User: My target is a DUF3303 domain-containing protein: MPYLLVNIYFPPHKGQEIGKKTLEVFQKFPEDPSIAKRVLQGAVMRTKNGILSMSVSEIPEGKLEEAIDRTNELLDAFSEIEGVNAEVLTVATLVEAMEMIGLKMPS
The starting design is an antibody Fv: VH: QVQLVQSGAEVKKPGASVKVSCKASGYTNTTAFDHWVRQAPGQGLEWMGRILLVDGTARYAPRLQDRVTMTRDTSTSTVYMELSSLRSEDTAVYYCARSQLFYNLEYWGQGTTVTVSS VL: DVVMTQSPLSLPVTLGQPASISCKSSQSLVNSNGYNTLHWFQQRPGQSPRRLIYKASNRDSGVPDRFSGSGSGTDFTLKISRVEAEDVGVYYCMQSLELPLTFGQGTRLEIK

The two are predicted to dock like this:
Amino acid sequence: MPYLLVNIYFPPHKGQEIGKKTLEVFQKFPEDPSIAKRVLQGAVMRTKNGILSMSVSEIPEGKLEEAIDRTNELLDAFSEIEGVNAEVLTVATLVEAMEMIGLKMPS
Amino acid sequence: QVQLVQSGAEVKKPGASVKVSCKASGYTNTTAFDHWVRQAPGQGLEWMGRILLVDGTARYAPRLQDRVTMTRDTSTSTVYMELSSLRSEDTAVYYCARSQLFYNLEYWGQGTTVTVSS
Amino acid sequence: DVVMTQSPLSLPVTLGQPASISCKSSQSLVNSNGYNTLHWFQQRPGQSPRRLIYKASNRDSGVPDRFSGSGSGTDFTLKISRVEAEDVGVYYCMQSLELPLTFGQGTRLEIK
Repeated sequence: MPYLLVNIYFPPHKGQEIGKKTLEVFQKFPEDPSIAKRVLQGAVMRTKNGILSMSVSEIPEGKLEEAIDRTNELLDAFSEIEGVNAEVLTVATLVEAMEMIGLKMPS
Repeated sequence: QVQLVQSGAEVKKPGASVKVSCKASGYTNTTAFDHWVRQAPGQGLEWMGRILLVDGTARYAPRLQDRVTMTRDTSTSTVYMELSSLRSEDTAVYYCARSQLFYNLEYWGQGTTVTVSS
Repeated sequence: DVVMTQSPLSLPVTLGQPASISCKSSQSLVNSNGYNTLHWFQQRPGQSPRRLIYKASNRDSGVPDRFSGSGSGTDFTLKISRVEAEDVGVYYCMQSLELPLTFGQGTRLEIK
């Protein structure tokens, strides 16, 4: 069961605009656990590249394309804000990564 | 910046197949969709299909679905479009394009001219 | 399939004058979340297409502010407030509401 990691980077002075957009987006894109189940929503930190907002969702089997499509549509809402950058990543769990190299996690 | 670099021009006979490559620079995570769009001489743009690099899921334009196949090689960040049973009307410039942050084809390759003639 | 219809198909314009291109869709391009899924591309002679406007009205980075997009639902407009020589080319609208992605026929902009 794959996970999507969504990172949004923005300049510190855009924080109010990002916050307002996030409220609009939240209303327009309610969680749909049949496509993506929220694990972490909008954990925020300051970085060398500006403010980072991180989100993680667990994706049901066979839903990865649909989840990425919906995520890209959601991120389009932020495209109006100058200085915003985003990335969408798939990540392997430790169990999955160990299996790729032929190892099993201890029980 | 994303750069999309396509394979070189091709000349083919009717009934043959062509396989065009498109290599993306700079990305190790492949959640973007890579699209193929063609343009016949003096004509507009026709979307052919898309592929999700990370898992290879592809969707094709209904008009072409019987003749087009899209594949990828994740280790080289390369996607391929193969069009079979070529006809003279398949003569066109074939573009790859990427929808990385937004659905609307942000980045385009330089184009690959495919000429189908006797 | 969503049909995209552009007008005019040929647009001769005097340098420094405004230009306006219409794009109409066979169905509303507003998605379930309220966004217009209509985009504009420019293709200069001999070049690949380049995105100018996304989601009907948002300029891409590096696109001059003389380009603007407007409209909603089924009716959209691309405007160039003061045409420059570098604006010569073909302009396409495209919908991304559903697959297959479909383009308008193109509008050829020329300096007269």
How does it sit on the target?

Reply: The structures and binding effects here are all model predictions, not experimental findings. Numbering is sequential along each chain.

The antibody covers an acidic target helix and nearby strands. Heavy-chain R50 forms salt bridges with target E65 and D69, and heavy-chain R59 also pairs with E65. Heavy-chain T31, F33 and L52 gather around target I68, while heavy-chain F102 lies against target L75, D76 and S79. The light chain meets target F29, E73, D76, A77 and S79.

User: Heavy-chain F33 rests against target E65, I68 and D69. How does the F33R variant fare?

Reply: It is predicted to fare far worse, with no reliable pose. Arginine might seem suited to the acidic neighbors, but the site probably needs a ring covering target I68.

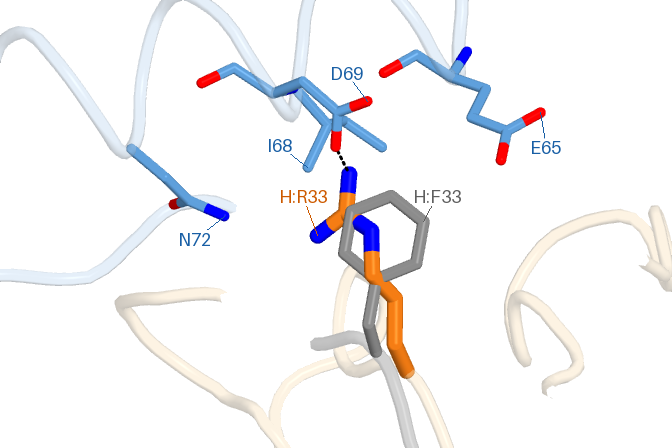
Heavy-chain F33R, with the old side chain in gray, the new one in orange, and target E65, I68, D69 and N72 in blue. Dashes in these pictures mark polar contacts in a single prediction; the text goes by what most predictions agree on, which may be fewer bonds.

User: Heavy-chain L101 touches target A86. Is L101A harmful or helpful?

Reply: Neither, by prediction, so leucine stays. Alanine only grazes target N72, L75 and A86, suggesting that leucine's bulk contributes little.

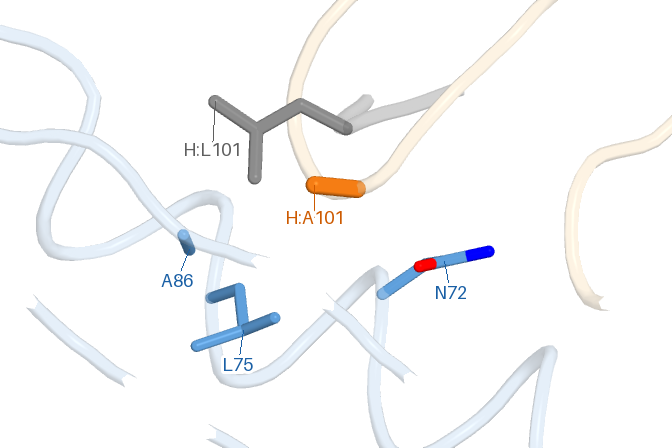
Heavy-chain L101A beside target N72, L75 and A86.

User: Heavy-chain T31 contacts target I68, V88 and L89 and hydrogen-bonds to the V88 backbone. Does T31V weaken binding?

Reply: No, predicted binding looks unaffected, and threonine stays. Valine keeps that packing and bonds to target V88 backbone to backbone, so the hydroxyl seems dispensable. Elsewhere, light-chain S32 gains a hydrogen bond to target K28.

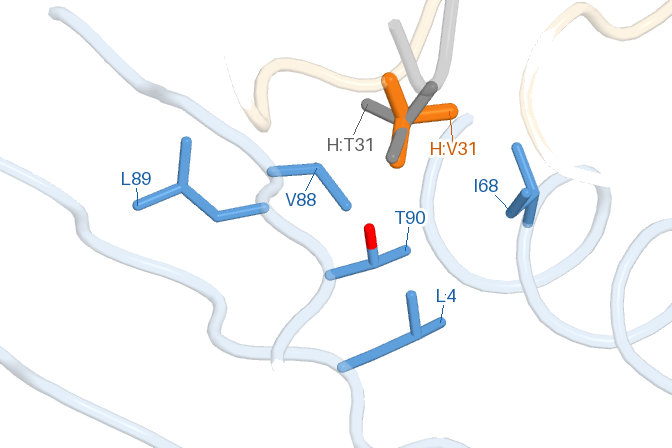
Heavy-chain T31V among target L4, I68, V88, L89 and T90.

User: Heavy-chain R59 pairs with target E65, while light-chain K55 leans on target D76 and hydrogen-bonds to its backbone. Does combining heavy-chain R59N with light-chain K55I lose or gain affinity?

Reply: It loses a great deal of predicted affinity, and its placement is uncertain. Removing positive charges from an acidic interface is a plausible cause, though this variant cannot separate the substitutions.

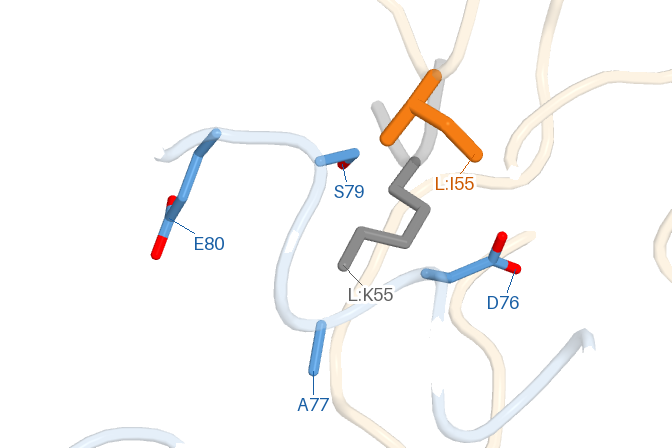
Light-chain K55I near target D76, A77, S79 and E80.

User: At those same contacts, does heavy-chain R59E with light-chain K55G improve binding, or is it a liability?

Reply: It's a severe predicted liability, leaving no dependable pose. Glutamate could repel target E65, and glycine removes the side chain beside target D76. Either or both may be responsible.

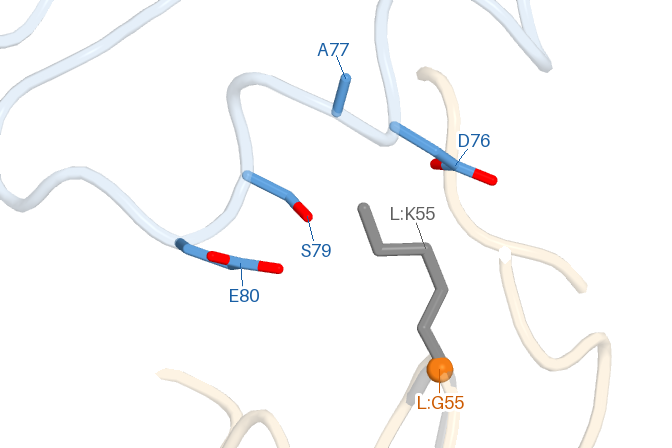
Light-chain K55G laid onto the earlier design's pose, with target D76, A77, S79 and E80.

User: How does heavy-chain R59Y fare alone, replacing the arginine paired with target E65?

Reply: It fares far worse in the prediction. Its contacts are uncertain, but tyrosine cannot supply the salt bridge, which suggests that the pairing matters.

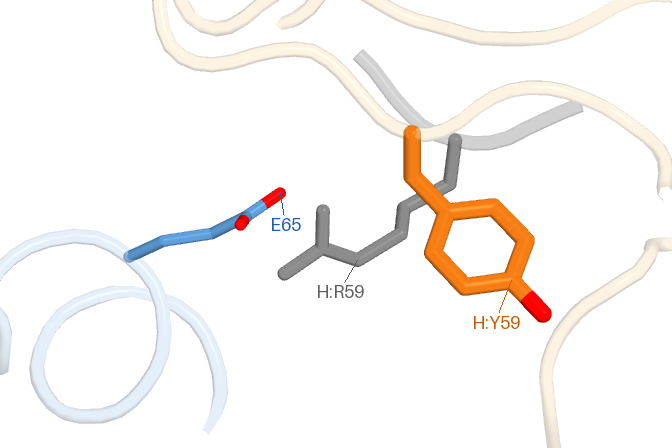
Heavy-chain R59Y beside target E65.

User: Is light-chain K55N, changing only the lysine against target D76, harmful or helpful?

Reply: Very harmful, the prediction suggests, and no clear binding arrangement emerges. Asparagine probably lacks the reach or charge that this acidic patch favors.

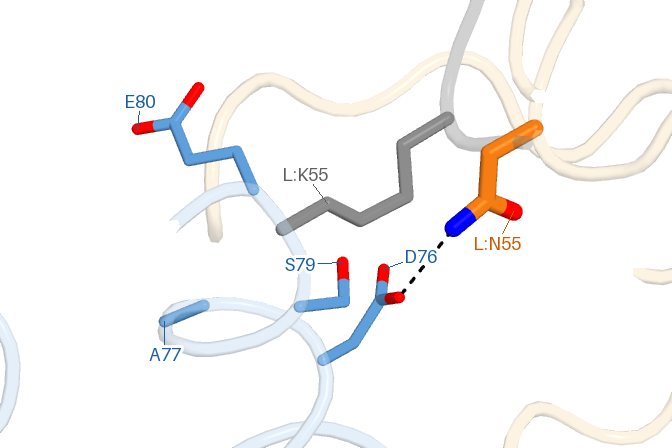
Light-chain K55N with target D76, A77, S79 and E80.

User: Heavy-chain T31 nestles against target I68, V88 and L89. Does T31F weaken binding?

Reply: Yes, it sharply weakens predicted binding. There is no trustworthy pose to inspect, but since valine is tolerated, the ring may be too bulky so near the target strand.

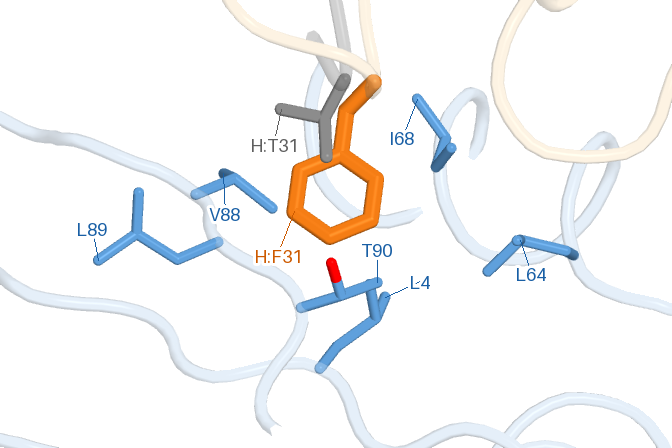
Heavy-chain T31F among target L4, L64, I68, V88, L89 and T90.

User: Heavy-chain R59K keeps a positive charge where arginine meets target E65. Does it lose or gain affinity?

Reply: It loses predicted affinity, though less than the tyrosine variant. The pose is again unresolved. Charge probably helps, but arginine's reach and broad hydrogen-bonding tip seem to matter too.

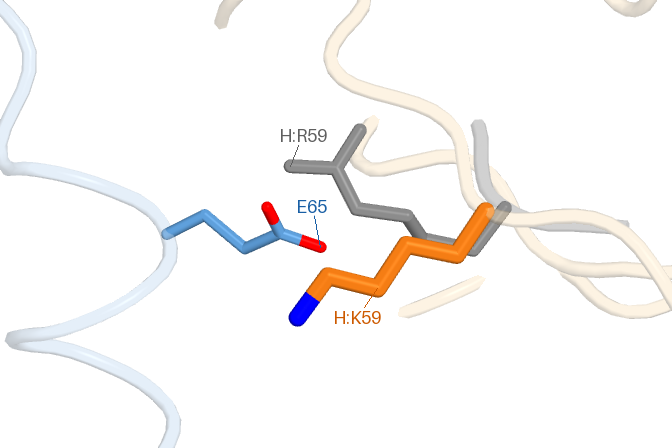
Heavy-chain R59K beside target E65.

User: Light-chain Y35 lies against target F29 and A77. Does Y35H improve binding, or is it a liability?

Reply: It improves predicted binding and enters the working design. Histidine touches target D76 and E80, hydrogen-bonding to both side chains and to the D76 backbone. A compact polar ring seems better matched to these carboxylates.

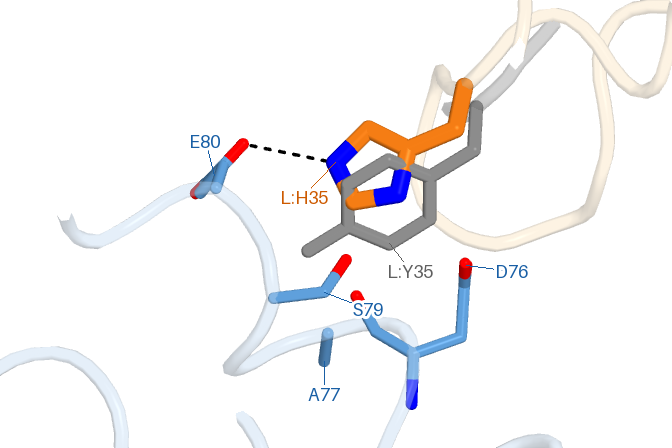
Light-chain Y35H, with the old binder laid onto the new pose, near target D76, A77, S79 and E80.

User: Heavy-chain T31 now touches target T90 as well as I68, V88 and L89. How does T31W fare against the working design?

Reply: It is predicted to fare worse. Tryptophan retains the other packing and the bond to the target V88 backbone, but loses T90. Bulk again seems unwelcome, although the contacts don't explain why phenylalanine costs more in the starting design.

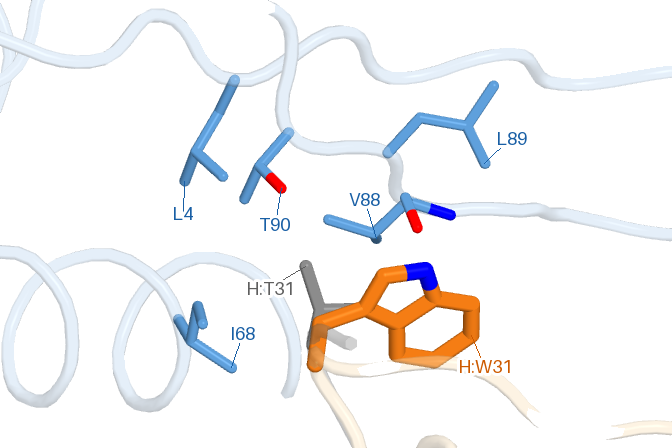
Heavy-chain T31W among target L4, I68, V88, L89 and T90.

User: Heavy-chain L52 sits against target E65 and I68. Is L52F harmful or helpful?

Reply: Harmful, by prediction. Phenylalanine additionally reaches target L64, but heavy-chain R50 loses its salt bridge to target D69, and heavy-chain T31 shifts its hydrogen bonding from target V88 to T90. The larger ring may push its neighbors out of position.

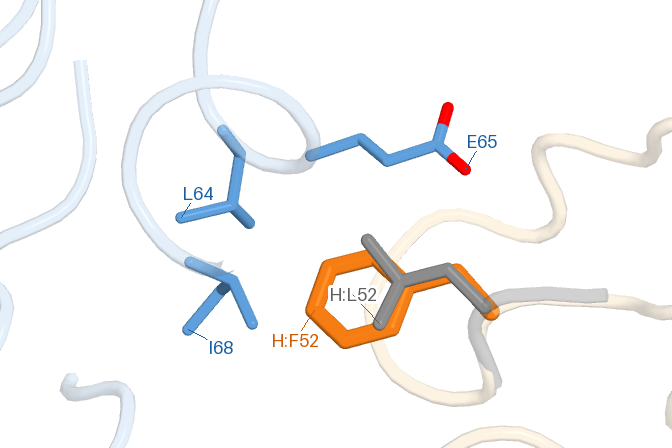
Heavy-chain L52F beside target L64, E65 and I68.

User: Does heavy-chain L101F, replacing the leucine against target A86, weaken binding?

Reply: No, computed binding looks unaffected, and leucine is retained. Phenylalanine touches the same residue. With alanine also tolerated, size seems to matter little here.

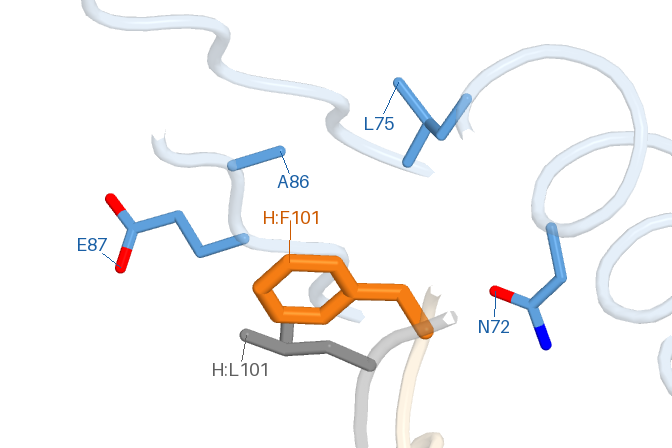
Heavy-chain L101F near target N72, L75, A86 and E87.

User: Heavy-chain L52 meets target E65 and I68, and heavy-chain V54 meets target L64 and T90. Does L52P with V54I lose or gain affinity?

Reply: It loses predicted affinity heavily and has no convincing pose. Proline could distort the loop, or isoleucine could crowd the contact, but neither is tested alone.

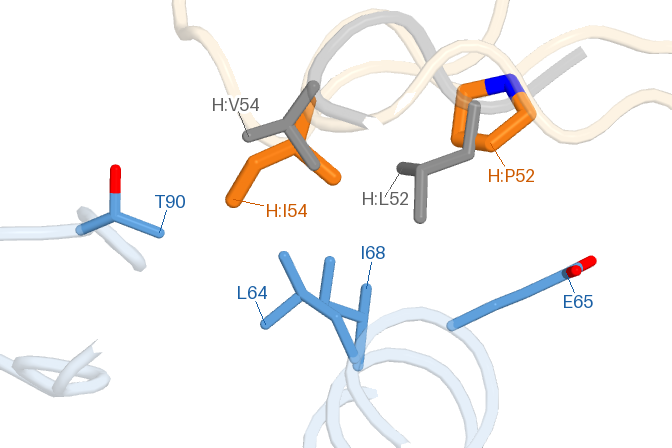
Heavy-chain V54I and L52P with target L64, E65, I68 and T90.

User: Light-chain H35 hydrogen-bonds to target D76 and E80. Does H35K improve binding, or is it a liability?

Reply: It's a predicted liability. Lysine forms a salt bridge with target E80 and keeps the D76 backbone bond, but loses the packing and side-chain bond to D76. Engaging both carboxylates may be worth more than adding charge.

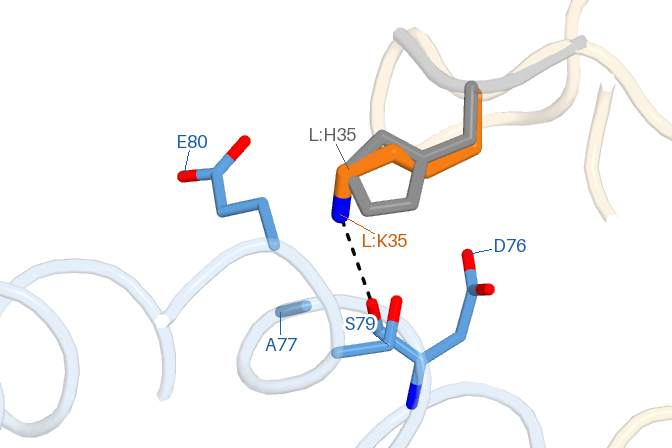
Light-chain H35K near target D76, A77, S79 and E80.

User: Heavy-chain R50 bridges target E65 and D69, and heavy-chain F102 now covers target L75 and D76. How does R50Y with F102H fare?

Reply: It fares far worse in the prediction. Tyrosine offers a hydrogen bond to target E65 in place of the salt bridges, while histidine keeps target D76 but loses L75. Lost charge pairing and lost hydrophobic contact could both contribute.

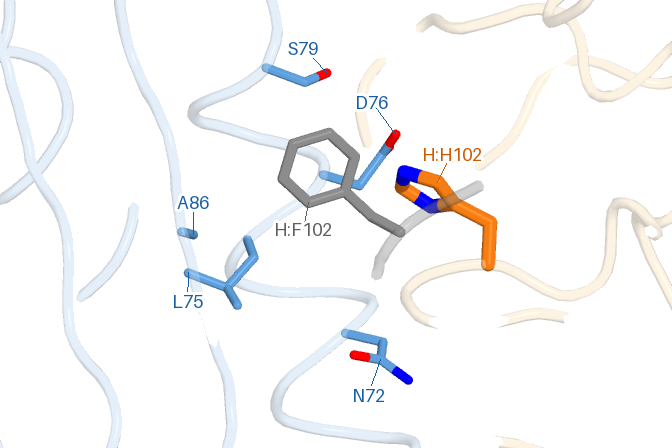
Heavy-chain F102H among target N72, L75, D76, S79 and A86.

User: In the working design, light-chain S32 hydrogen-bonds to target K28 and E73. Is S32K harmful or helpful?

Reply: Helpful, the prediction suggests, so it joins light-chain H35 in the working design. Lysine trades those bonds for contact with target F29. Light-chain N33 also loses a bond to target K28, while heavy-chain R59 gains packing against target E65. These contacts don't clearly explain the gain, though extra positive charge near the acidic helix might.

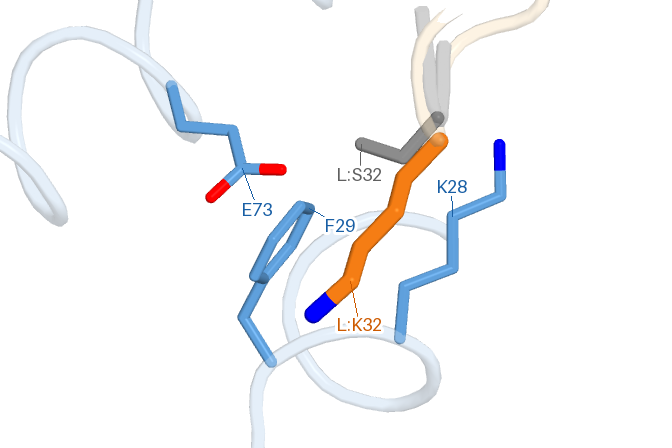
Light-chain S32K beside target K28, F29 and E73.

User: Heavy-chain F102 now touches target L75, D76 and S79, and light-chain K32 touches target F29. Does heavy-chain F102Y with light-chain K32R weaken binding?

Reply: No, it strengthens predicted binding, and both are carried forward. Tyrosine keeps the same partners. Arginine lies along target K28, F29 and E73, hydrogen-bonds to the K28 backbone and forms a salt bridge with E73, though it approaches the like charge of target R70. Those new contacts could explain the gain, but neither substitution can be credited alone.

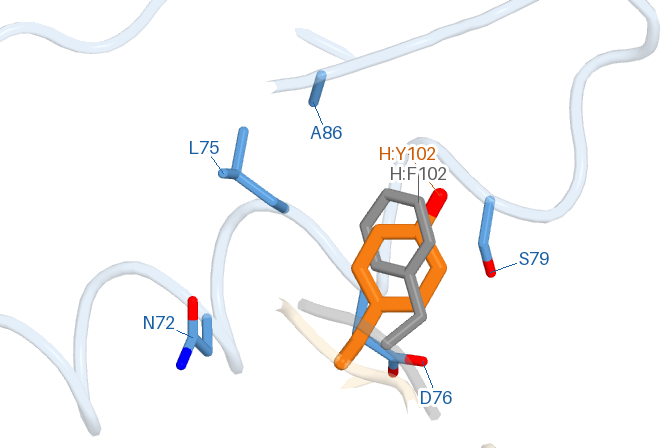
Heavy-chain F102Y among target N72, L75, D76, S79 and A86.

User: Which design is best overall?

Reply: The one carrying heavy-chain F102Y and light-chain S32R and Y35H relative to the start. It is predicted to bind far better than the starting design, with a confidently modelled interface.
Its sequence is: VH: QVQLVQSGAEVKKPGASVKVSCKASGYTNTTAFDHWVRQAPGQGLEWMGRILLVDGTARYAPRLQDRVTMTRDTSTSTVYMELSSLRSEDTAVYYCARSQLYYNLEYWGQGTTVTVSS VL: DVVMTQSPLSLPVTLGQPASISCKSSQSLVNRNGHNTLHWFQQRPGQSPRRLIYKASNRDSGVPDRFSGSGSGTDFTLKISRVEAEDVGVYYCMQSLELPLTFGQGTRLEIK

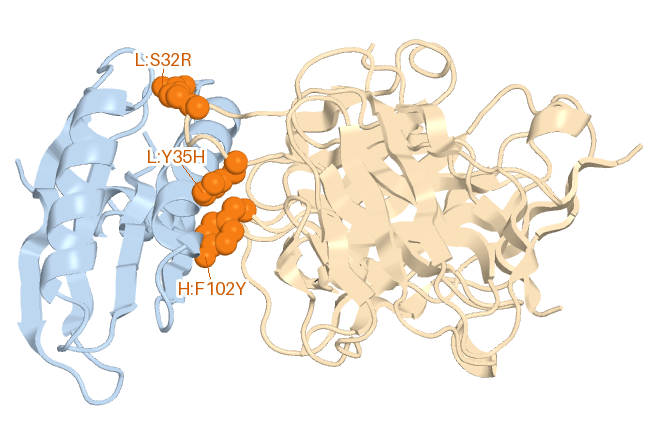
The whole final complex, with the target pale blue, the binder pale orange and side chains that differ from the start as orange spheres.

User: What does this target want from a binder?

Reply: The predictions favor well-placed positive and polar groups along its acidic helix. That means arginine at heavy-chain 59 for target E65, probably arginine at heavy-chain 50 for target E65 and D69, and lysine at light-chain 55, which forms a salt bridge with target D76 in the final design. Light-chain 35 does best with histidine engaging target D76 and E80. Light-chain 32 favors a long, basic side chain near target F29 and E73.

They also favor closely fitted packing around target I68, with phenylalanine at heavy-chain 33, leucine at 52 and a small branched residue at 31. Phenylalanine or tyrosine at heavy-chain 102 covers target L75, while heavy-chain 101 tolerates small or large nonpolar side chains.

The predictions argue against aromatic bulk at heavy-chain 31 or 52, and against removing the basic residues that face the helix. Positive charge alone is not enough, however: arginine at heavy-chain 33 and lysine at heavy-chain 59 or light-chain 35 all lower predicted binding, so shape and hydrogen-bonding geometry appear to matter as well.